Side-chain recognition between a minibinder and an SGNH esterase domain

A site built from a strand, helices and loops poses a mixed chemical problem. A binder must cover nonpolar surface while finding partners for the backbone amides and charged groups that it takes out of water. The target here is an SGNH hydrolase-type esterase domain-containing protein from unclassified Gemmatimonadota, possibly one domain of the full protein. All structures and binding effects are computational predictions; none was measured.

Target sequence: MPDLQQRWITDTLDLKPDVMSILIGVNDFWHTLTHGYTGTVQDYEQQYTALLDDTRRALPRVQVIVLEPFVLRTGAVDARWFPEFDQRRAAAARVASHARATFVPLQSIFDQRIRTAPPAYWAADGVHPTPAGHAVIAEHWRRAAHL

Starting binder, 94 residues: MNPNDEVEVVRVFPPVPHPFDPSRKVWRVIVRITLRRDPERPLKILFIGEVSSPVDELVPSEEDVQSAFPDVEAVFDLEELARRVVERIRRQLQ

Predicted complex (target, then binder):
Amino acid sequence: MPDLQQRWITDTLDLKPDVMSILIGVNDFWHTLTHGYTGTVQDYEQQYTALLDDTRRALPRVQVIVLEPFVLRTGAVDARWFPEFDQRRAAAARVASHARATFVPLQSIFDQRIRTAPPAYWAADGVHPTPAGHAVIAEHWRRAAHL
Amino acid sequence: MNPNDEVEVVRVFPPVPHPFDPSRKVWRVIVRITLRRDPERPLKILFIGEVSSPVDELVPSEEDVQSAFPDVEAVFDLEELARRVVERIRRQLQ
Repeated sequence: MPDLQQRWITDTLDLKPDVMSILIGVNDFWHTLTHGYTGTVQDYEQQYTALLDDTRRALPRVQVIVLEPFVLRTGAVDARWFPEFDQRRAAAARVASHARATFVPLQSIFDQRIRTAPPAYWAADGVHPTPAGHAVIAEHWRRAAHL
Repeated sequence: MNPNDEVEVVRVFPPVPHPFDPSRKVWRVIVRITLRRDPERPLKILFIGEVSSPVDELVPSEEDVQSAFPDVEAVFDLEELARRVVERIRRQLQ
């Protein structure tokens, strides 16, 4: 999150978007598992909330779409991810609710999809979607954006 | 879909090590899409996303990512976009 905060106005708000679509939180968590990254769930939630509060103040009419960070239990995703990943996923939902953003619940969407095809069909390493996984995300995003 | 739709790469963030695969890096992008369904009232959409790529020593620039975009739909397949970026950079170094 600190990398986004450094140039948020210049990189986003000054561009005056009509819609802002955000999917973040998986990569920050990966660093806590392997590199001693000091960012907590609370840090993630506070920093994300601050970005969206700034966005609402500057662009009161912007539609914000928060895409839920999600993982599937395959490839790189194992027991070490939990329960902290679930806490970060819940934090993203709280951030969206606080900002009155449109929330796309990707975890439950893909939890349903794995009933019809294995987790790796949707995200080969459990984190990064395949082309089939991306099609699902795009479909639900278009509905959320009314496009 | 619309030939006048545009994609602009706003920012590519410095890559960081992949936590489980030392041959990969993870990085963020900010991309703006302009949809011109109504030419007089274009719709401006920002996408903020995260990708991983096998590029360990390469740092993609905004220009590298911009040049690799096949169309606006690629914002929904950022991993494929990242593969195209890496492929282009590697070919340019040969």

In the starting model, the binder's third strand pairs through K44, L46 and I48 with the target backbone from D18 to L23. The binder's first two strands face the target helix bearing D11 and L15, and a binder loop reaches target W30 and W81. Each mutant is made from, and compared with, the best design so far, called the parent. Substitutions always refer to the binder.

1. Relative to the parent, E50→P makes the predicted interaction with the target far weaker. The glutamate packs against target I24 and N27 and hydrogen-bonds to both the side chain and backbone of N27. Proline touches only target L23, and the binder shifts. A rigid ring with no polar reach probably suits this strand position poorly.

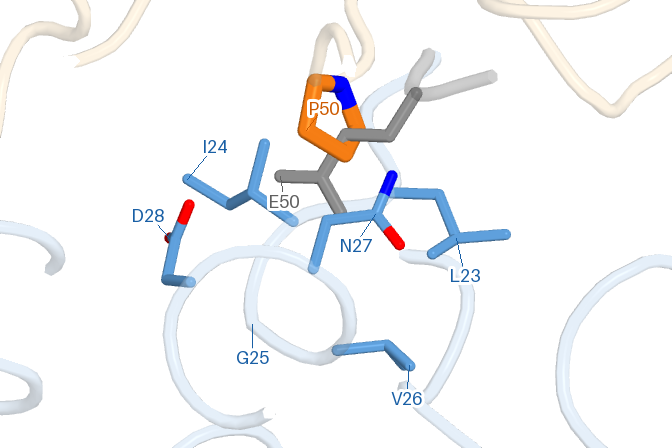
E50→P near target L23, I24 and N27, with the old side chain gray, the new one orange and target residues blue. These views use one predicted model apiece and draw its polar contacts as dashes; the discussion ignores those that don't recur across predictions.

2. The R11→K mutant is predicted to bind less well and is dropped. Arginine forms a salt bridge with target D11 and lies against target R7, despite their like charges. Lysine still touches D11 and remains near R7, but loses the salt bridge and the packing on R7. The broad guanidinium group seems to serve here in a way that positive charge alone does not.

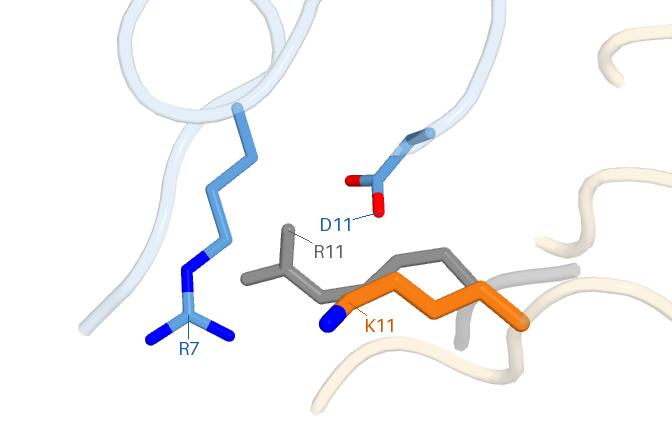
R11→K with target R7 and D11.

3. The computed outcome of L46→P is a greatly destabilized complex. Leucine packs against target T12, P17 and M20 while its backbone pairs with target V19 and S21. Proline keeps T12 and P17 but loses M20 and the pairing, and the binder moves. Lacking an amide hydrogen, proline is presumably unable to continue the sheet between the proteins.

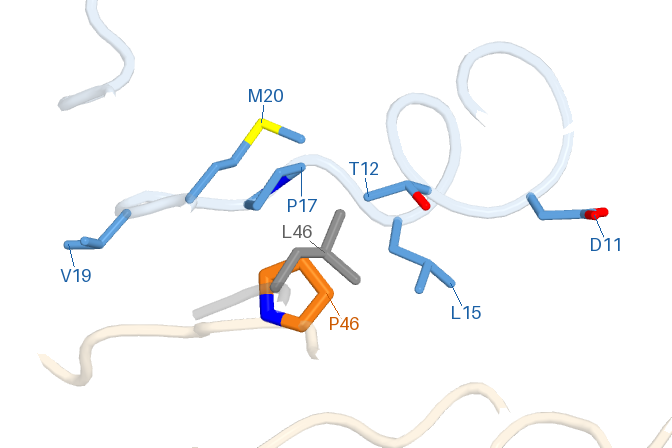
L46→P with target T12, P17, V19 and M20.

4. It would seem that I48→R leaves predicted affinity higher, and this mutant becomes the parent. Isoleucine contacts target L4, W8, M20 and I22 and pairs with the backbone of S21 and L23. Arginine retains only W8. The binder settles differently, bringing its I30 against target W8, its L43 against target V19 and its D71 into a hydrogen bond with target S21. The local losses do not explain the gain, which may come from this repositioning.

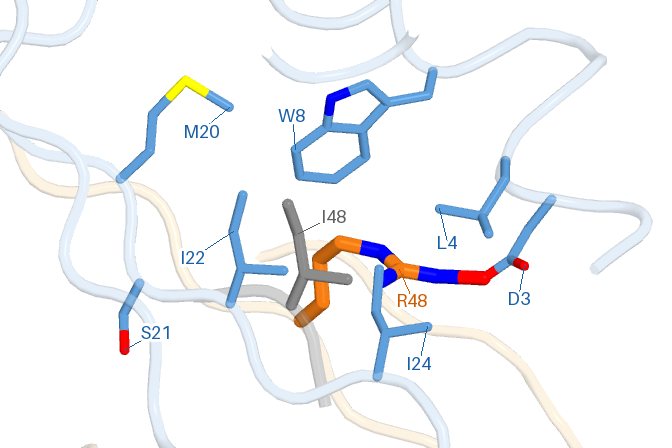
I48→R with target L4, W8, M20 and I22.

5. Here R32→Q, R37→T and R48→I are examined together. Predicted binding is enhanced, and all three are carried forward. The restored isoleucine keeps target W8 and recovers backbone pairing with target S21 and L23. Position 32 grazes target L15 before and after, while position 37 gives up a marginal contact with target L147. Renewed pairing is a plausible contributor, although the substitutions cannot be credited separately.

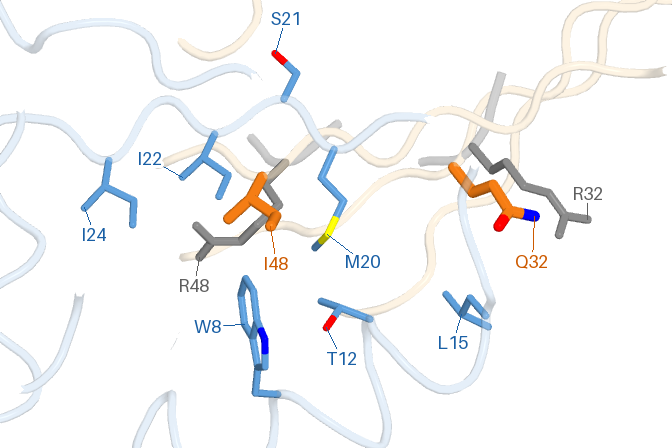
R48→I and R32→Q with target W8, L15 and S21.

6. If P17→R, R24→K and F47→M are introduced, binding is expected to weaken greatly. Methionine touches target S21 and W141 as phenylalanine does. The new R17 only brushes target H31, and position 24 loses a faint contact with target H128. The binder shifts, however, and its S67 and P70 leave target H128, H134 and I137. The small local changes do not reveal which substitution is responsible.

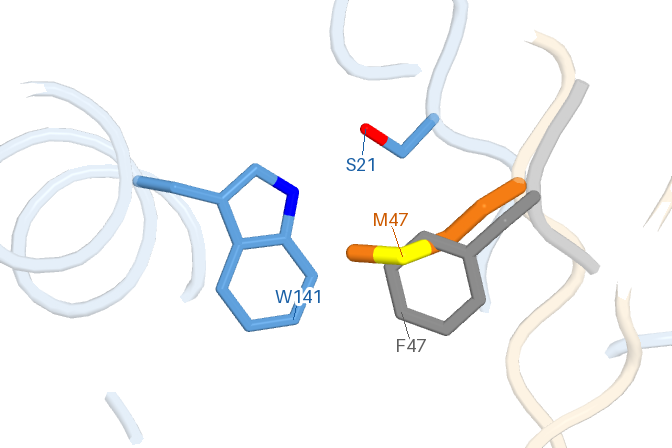
F47→M with target S21 and W141.

7. Relative to the parent, Q32→M, E50→R and S67→A make the modelled interaction neither clearly stronger nor weaker, and the parent is retained. Methionine gains packing against target L15 and P17. Arginine keeps target N27 but gives up I24 and a hydrogen bond to the G25 backbone. Position 67 exchanges packing on target H128 for a backbone hydrogen bond to H134. Gains and losses may cancel, but in this combination an acid at position 50 is dispensable.

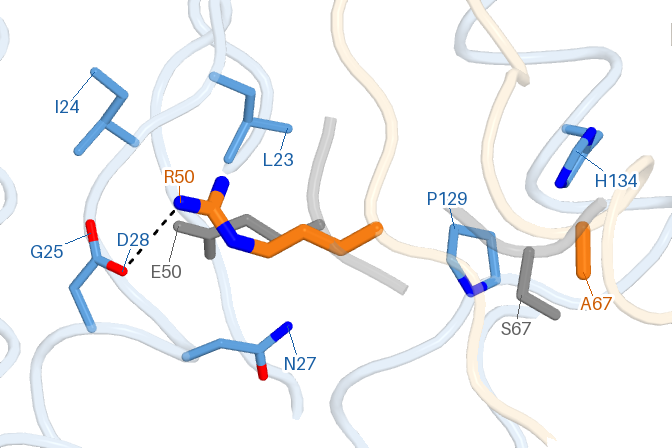
E50→R and S67→A with target I24, G25, N27 and H134.

8. The mutant carrying P17→R, R28→A and S67→L is predicted to bind less well and is set aside. Position 17 has no steady contact in either form, and leucine loses the serine's contact with target H128. R28 only skims target L4, I24, D28 and H31, whereas alanine lies against W8 in a shifted complex. Removing proline may loosen the binder's loop, but that effect is not isolated.

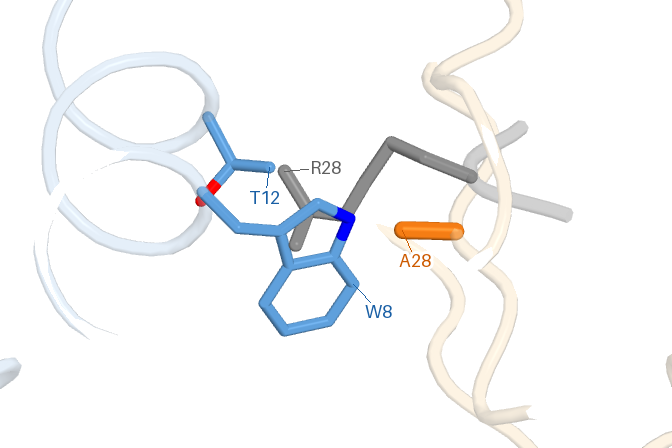
R28→A with target W8 and T12, the old binder laid onto the new pose.

9. For I48→M, the computed outcome is a much less stable complex. Methionine keeps target W8 and adds I24, but its backbone pairs only with S21, losing L23. Binder R11 also loses its salt bridge to target D11. Isoleucine's branched side chain may hold the strand better, although the earlier gain with arginine, in another parent and with a shifted binder, shows that branching is no general requirement.

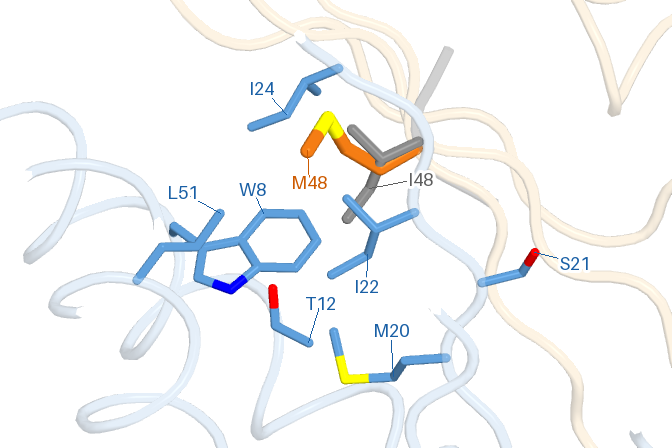
I48→M with target W8, S21 and I24.

10. Q32→F appears to leave predicted affinity higher, and the mutant becomes the parent. Glutamine scarcely reaches target L15, while phenylalanine rests against both L15 and P17. Nearby, binder K44 moves its hydrogen bond from the backbone of target L15 to that of K16 and packs against D18. The ring probably helps by covering a nonpolar patch. Methionine reaches the same patch in mutant 7, where the accompanying substitutions may mask a benefit.

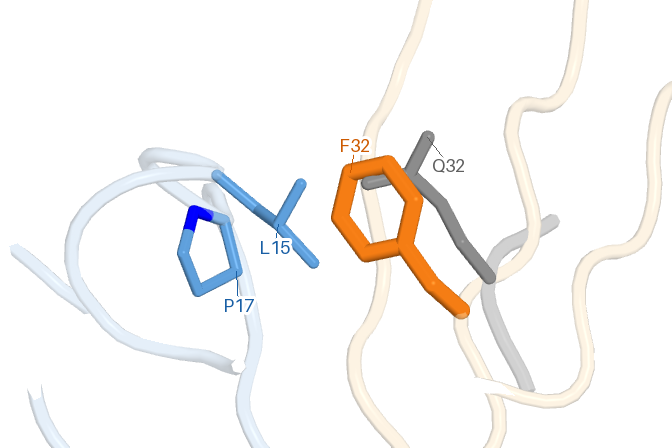
Q32→F with target L15 and P17.

11. Here L46→F, E73→F and A74→L are examined. Modelled binding is greatly diminished by them. F46 preserves the leucine's packing and backbone pairing and adds target L15. F73, however, loses the glutamate's hydrogen bond and packing with target H134, and L74 contacts target R142 in place of A138 and W141. The visible losses suggest that the binder's second helix accommodates these larger nonpolar groups poorly, though F46 may also contribute.

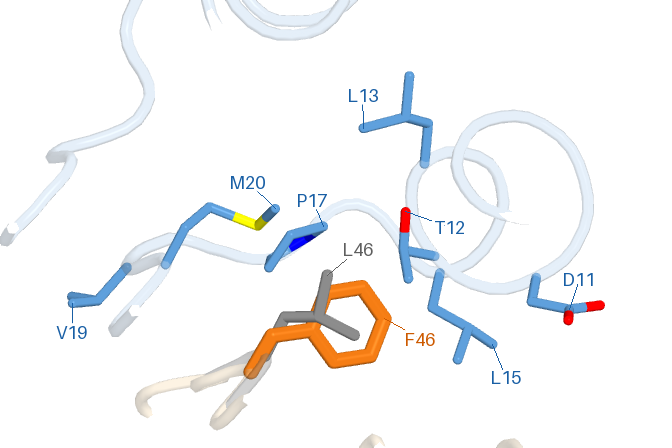
L46→F with target T12, L15, P17 and M20.

12. If R11→Q, I30→Q and E73→L are introduced, binding is expected to weaken. Q11 loses the salt bridge to target D11. Q30 trades packing on target W8 and T12 for hydrogen bonds to T12 and the D11 backbone. L73 touches target H134 and A138 but cannot keep the hydrogen bond to H134. The binder shifts, and its H18 and F20 leave target W81. The new polar contacts apparently fail to repay the combined losses.

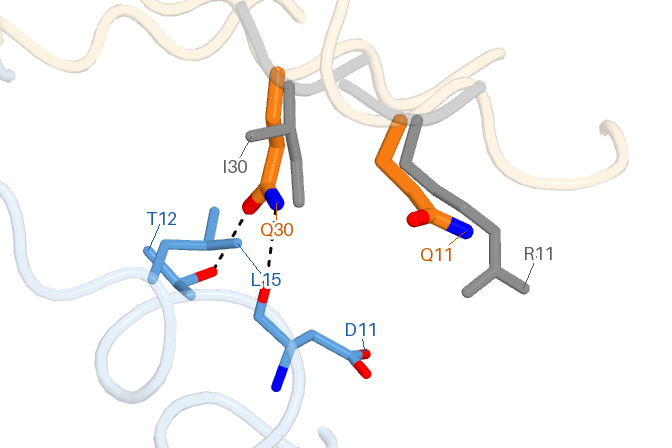
I30→Q and R11→Q with target D11, T12 and L15, the old binder laid onto the new pose.

13. Relative to the parent, F13→Y, P42→Y and K44→E make the predicted interaction far weaker. The binder shifts, and none of the new residues holds a steady contact. F13's packing on target L33 is lost, as is P42's light touch on D18. So are K44's hydrogen bonds with target K16, D18 and V19. Placing an acid near D18 could cause repulsion, but either tyrosine may share responsibility.

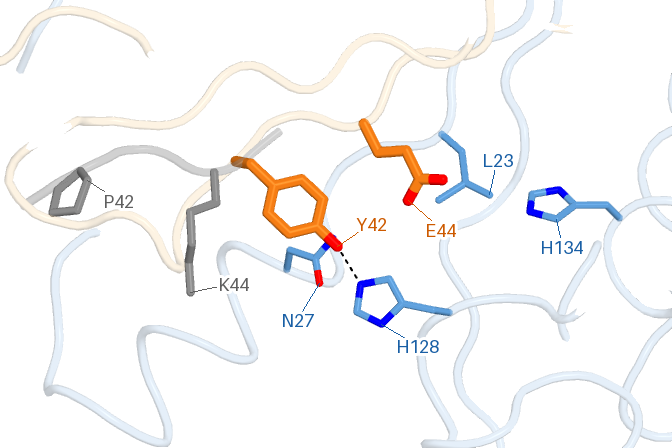
K44→E and P42→Y with target L23, N27, H128 and H134, the old binder laid onto the new pose.

14. The I48→E mutant is predicted to bind much less well and is discarded. Isoleucine packs against target W8, I22 and I24 and pairs with S21 and L23. Glutamate loses these interactions and merely grazes its surroundings. A carboxylate is probably costly to desolvate here. Arginine, though also charged, has a longer chain and a cationic group compatible with tryptophan, which may explain their different outcomes.

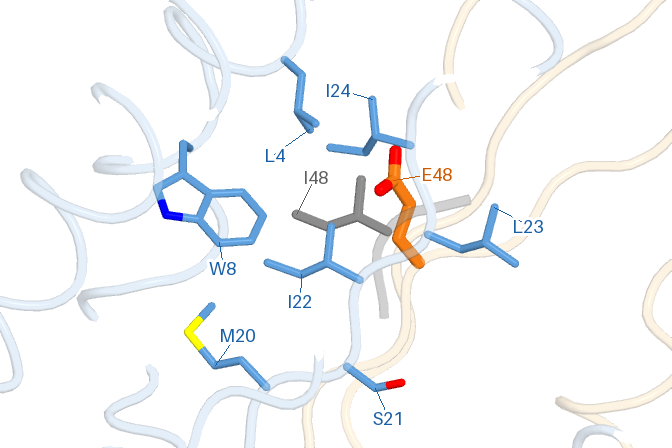
I48→E with target W8, I22, L23 and I24.

15. The computed outcome of F20→S is a destabilized complex. Phenylalanine extends from a binder loop to target V26, W81, E84 and F85, whereas serine touches only W81. Binder I48 and E50 also lose hydrogen bonds to the target backbone. The ring likely anchors the loop in a partly aromatic recess that serine is too small to fill.

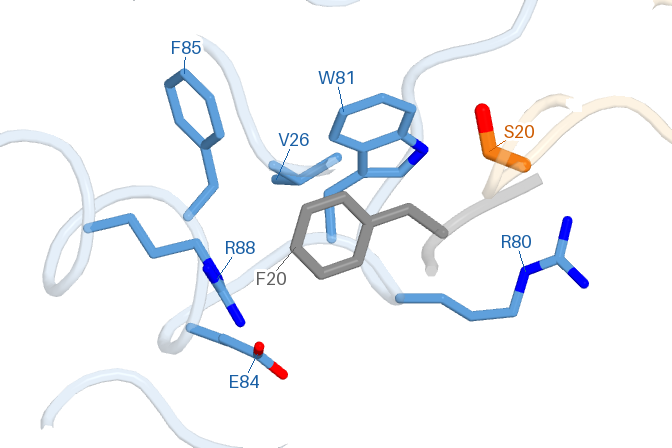
F20→S with target V26, W81, E84 and F85.

16. It would seem that V26→A, R28→M and F32→L leave predicted affinity far lower. Alanine keeps target N27 but loses target V26. Methionine lies against target W8, without arginine's hydrogen bonds to the backbone of target D28 and F29. Leucine loses target P17 and scarcely reaches L15. The binder adopts a different placement altogether, so these losses may be consequences of the move as well as causes.

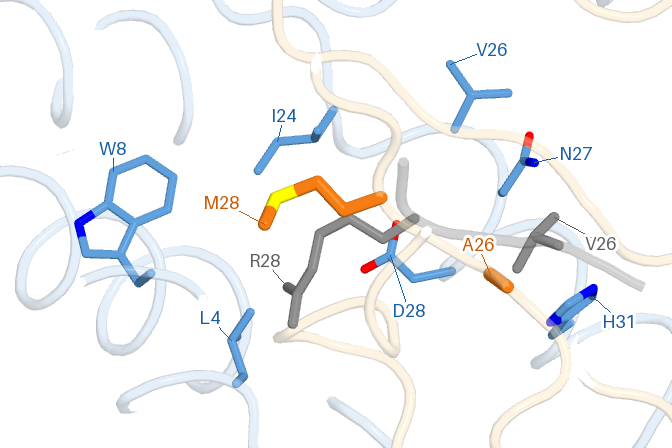
R28→M and V26→A with target W8, V26, N27 and D28.

The best design is mutant 10, predicted to bind far better than the start, with a confidently modelled interface. Its net substitutions are R32→F and R37→T, position 48 having returned to isoleucine.

Final binder: MNPNDEVEVVRVFPPVPHPFDPSRKVWRVIVFITLRTDPERPLKILFIGEVSSPVDELVPSEEDVQSAFPDVEAVFDLEELARRVVERIRRQLQ

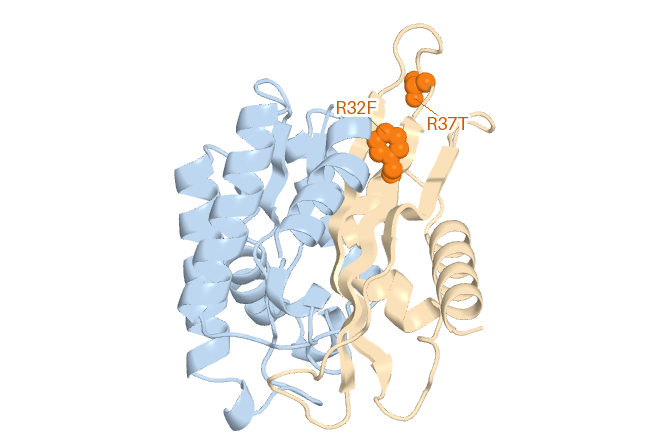
The final complex, with the target pale blue, the binder pale orange and side chains that differ from the start as orange spheres.

For this target, the predictions favor a binder strand paired with target D18 to L23 through positions 44, 46 and 48. Leucine at 46 covers target T12, P17 and M20, and isoleucine at 48 covers W8, I22 and I24. Around this strand they favor phenylalanine at 32 over target L15 and P17, phenylalanine at 20 against W81 and F85, and arginine at 11 opposite D11. Support for keeping binder R28, I30, K44, E73 and a small residue at 74 is less direct, since it comes from combined substitutions. The changes to avoid, on these predictions, are proline at 46 or 50, methionine or glutamate at 48, lysine at 11 and serine at 20.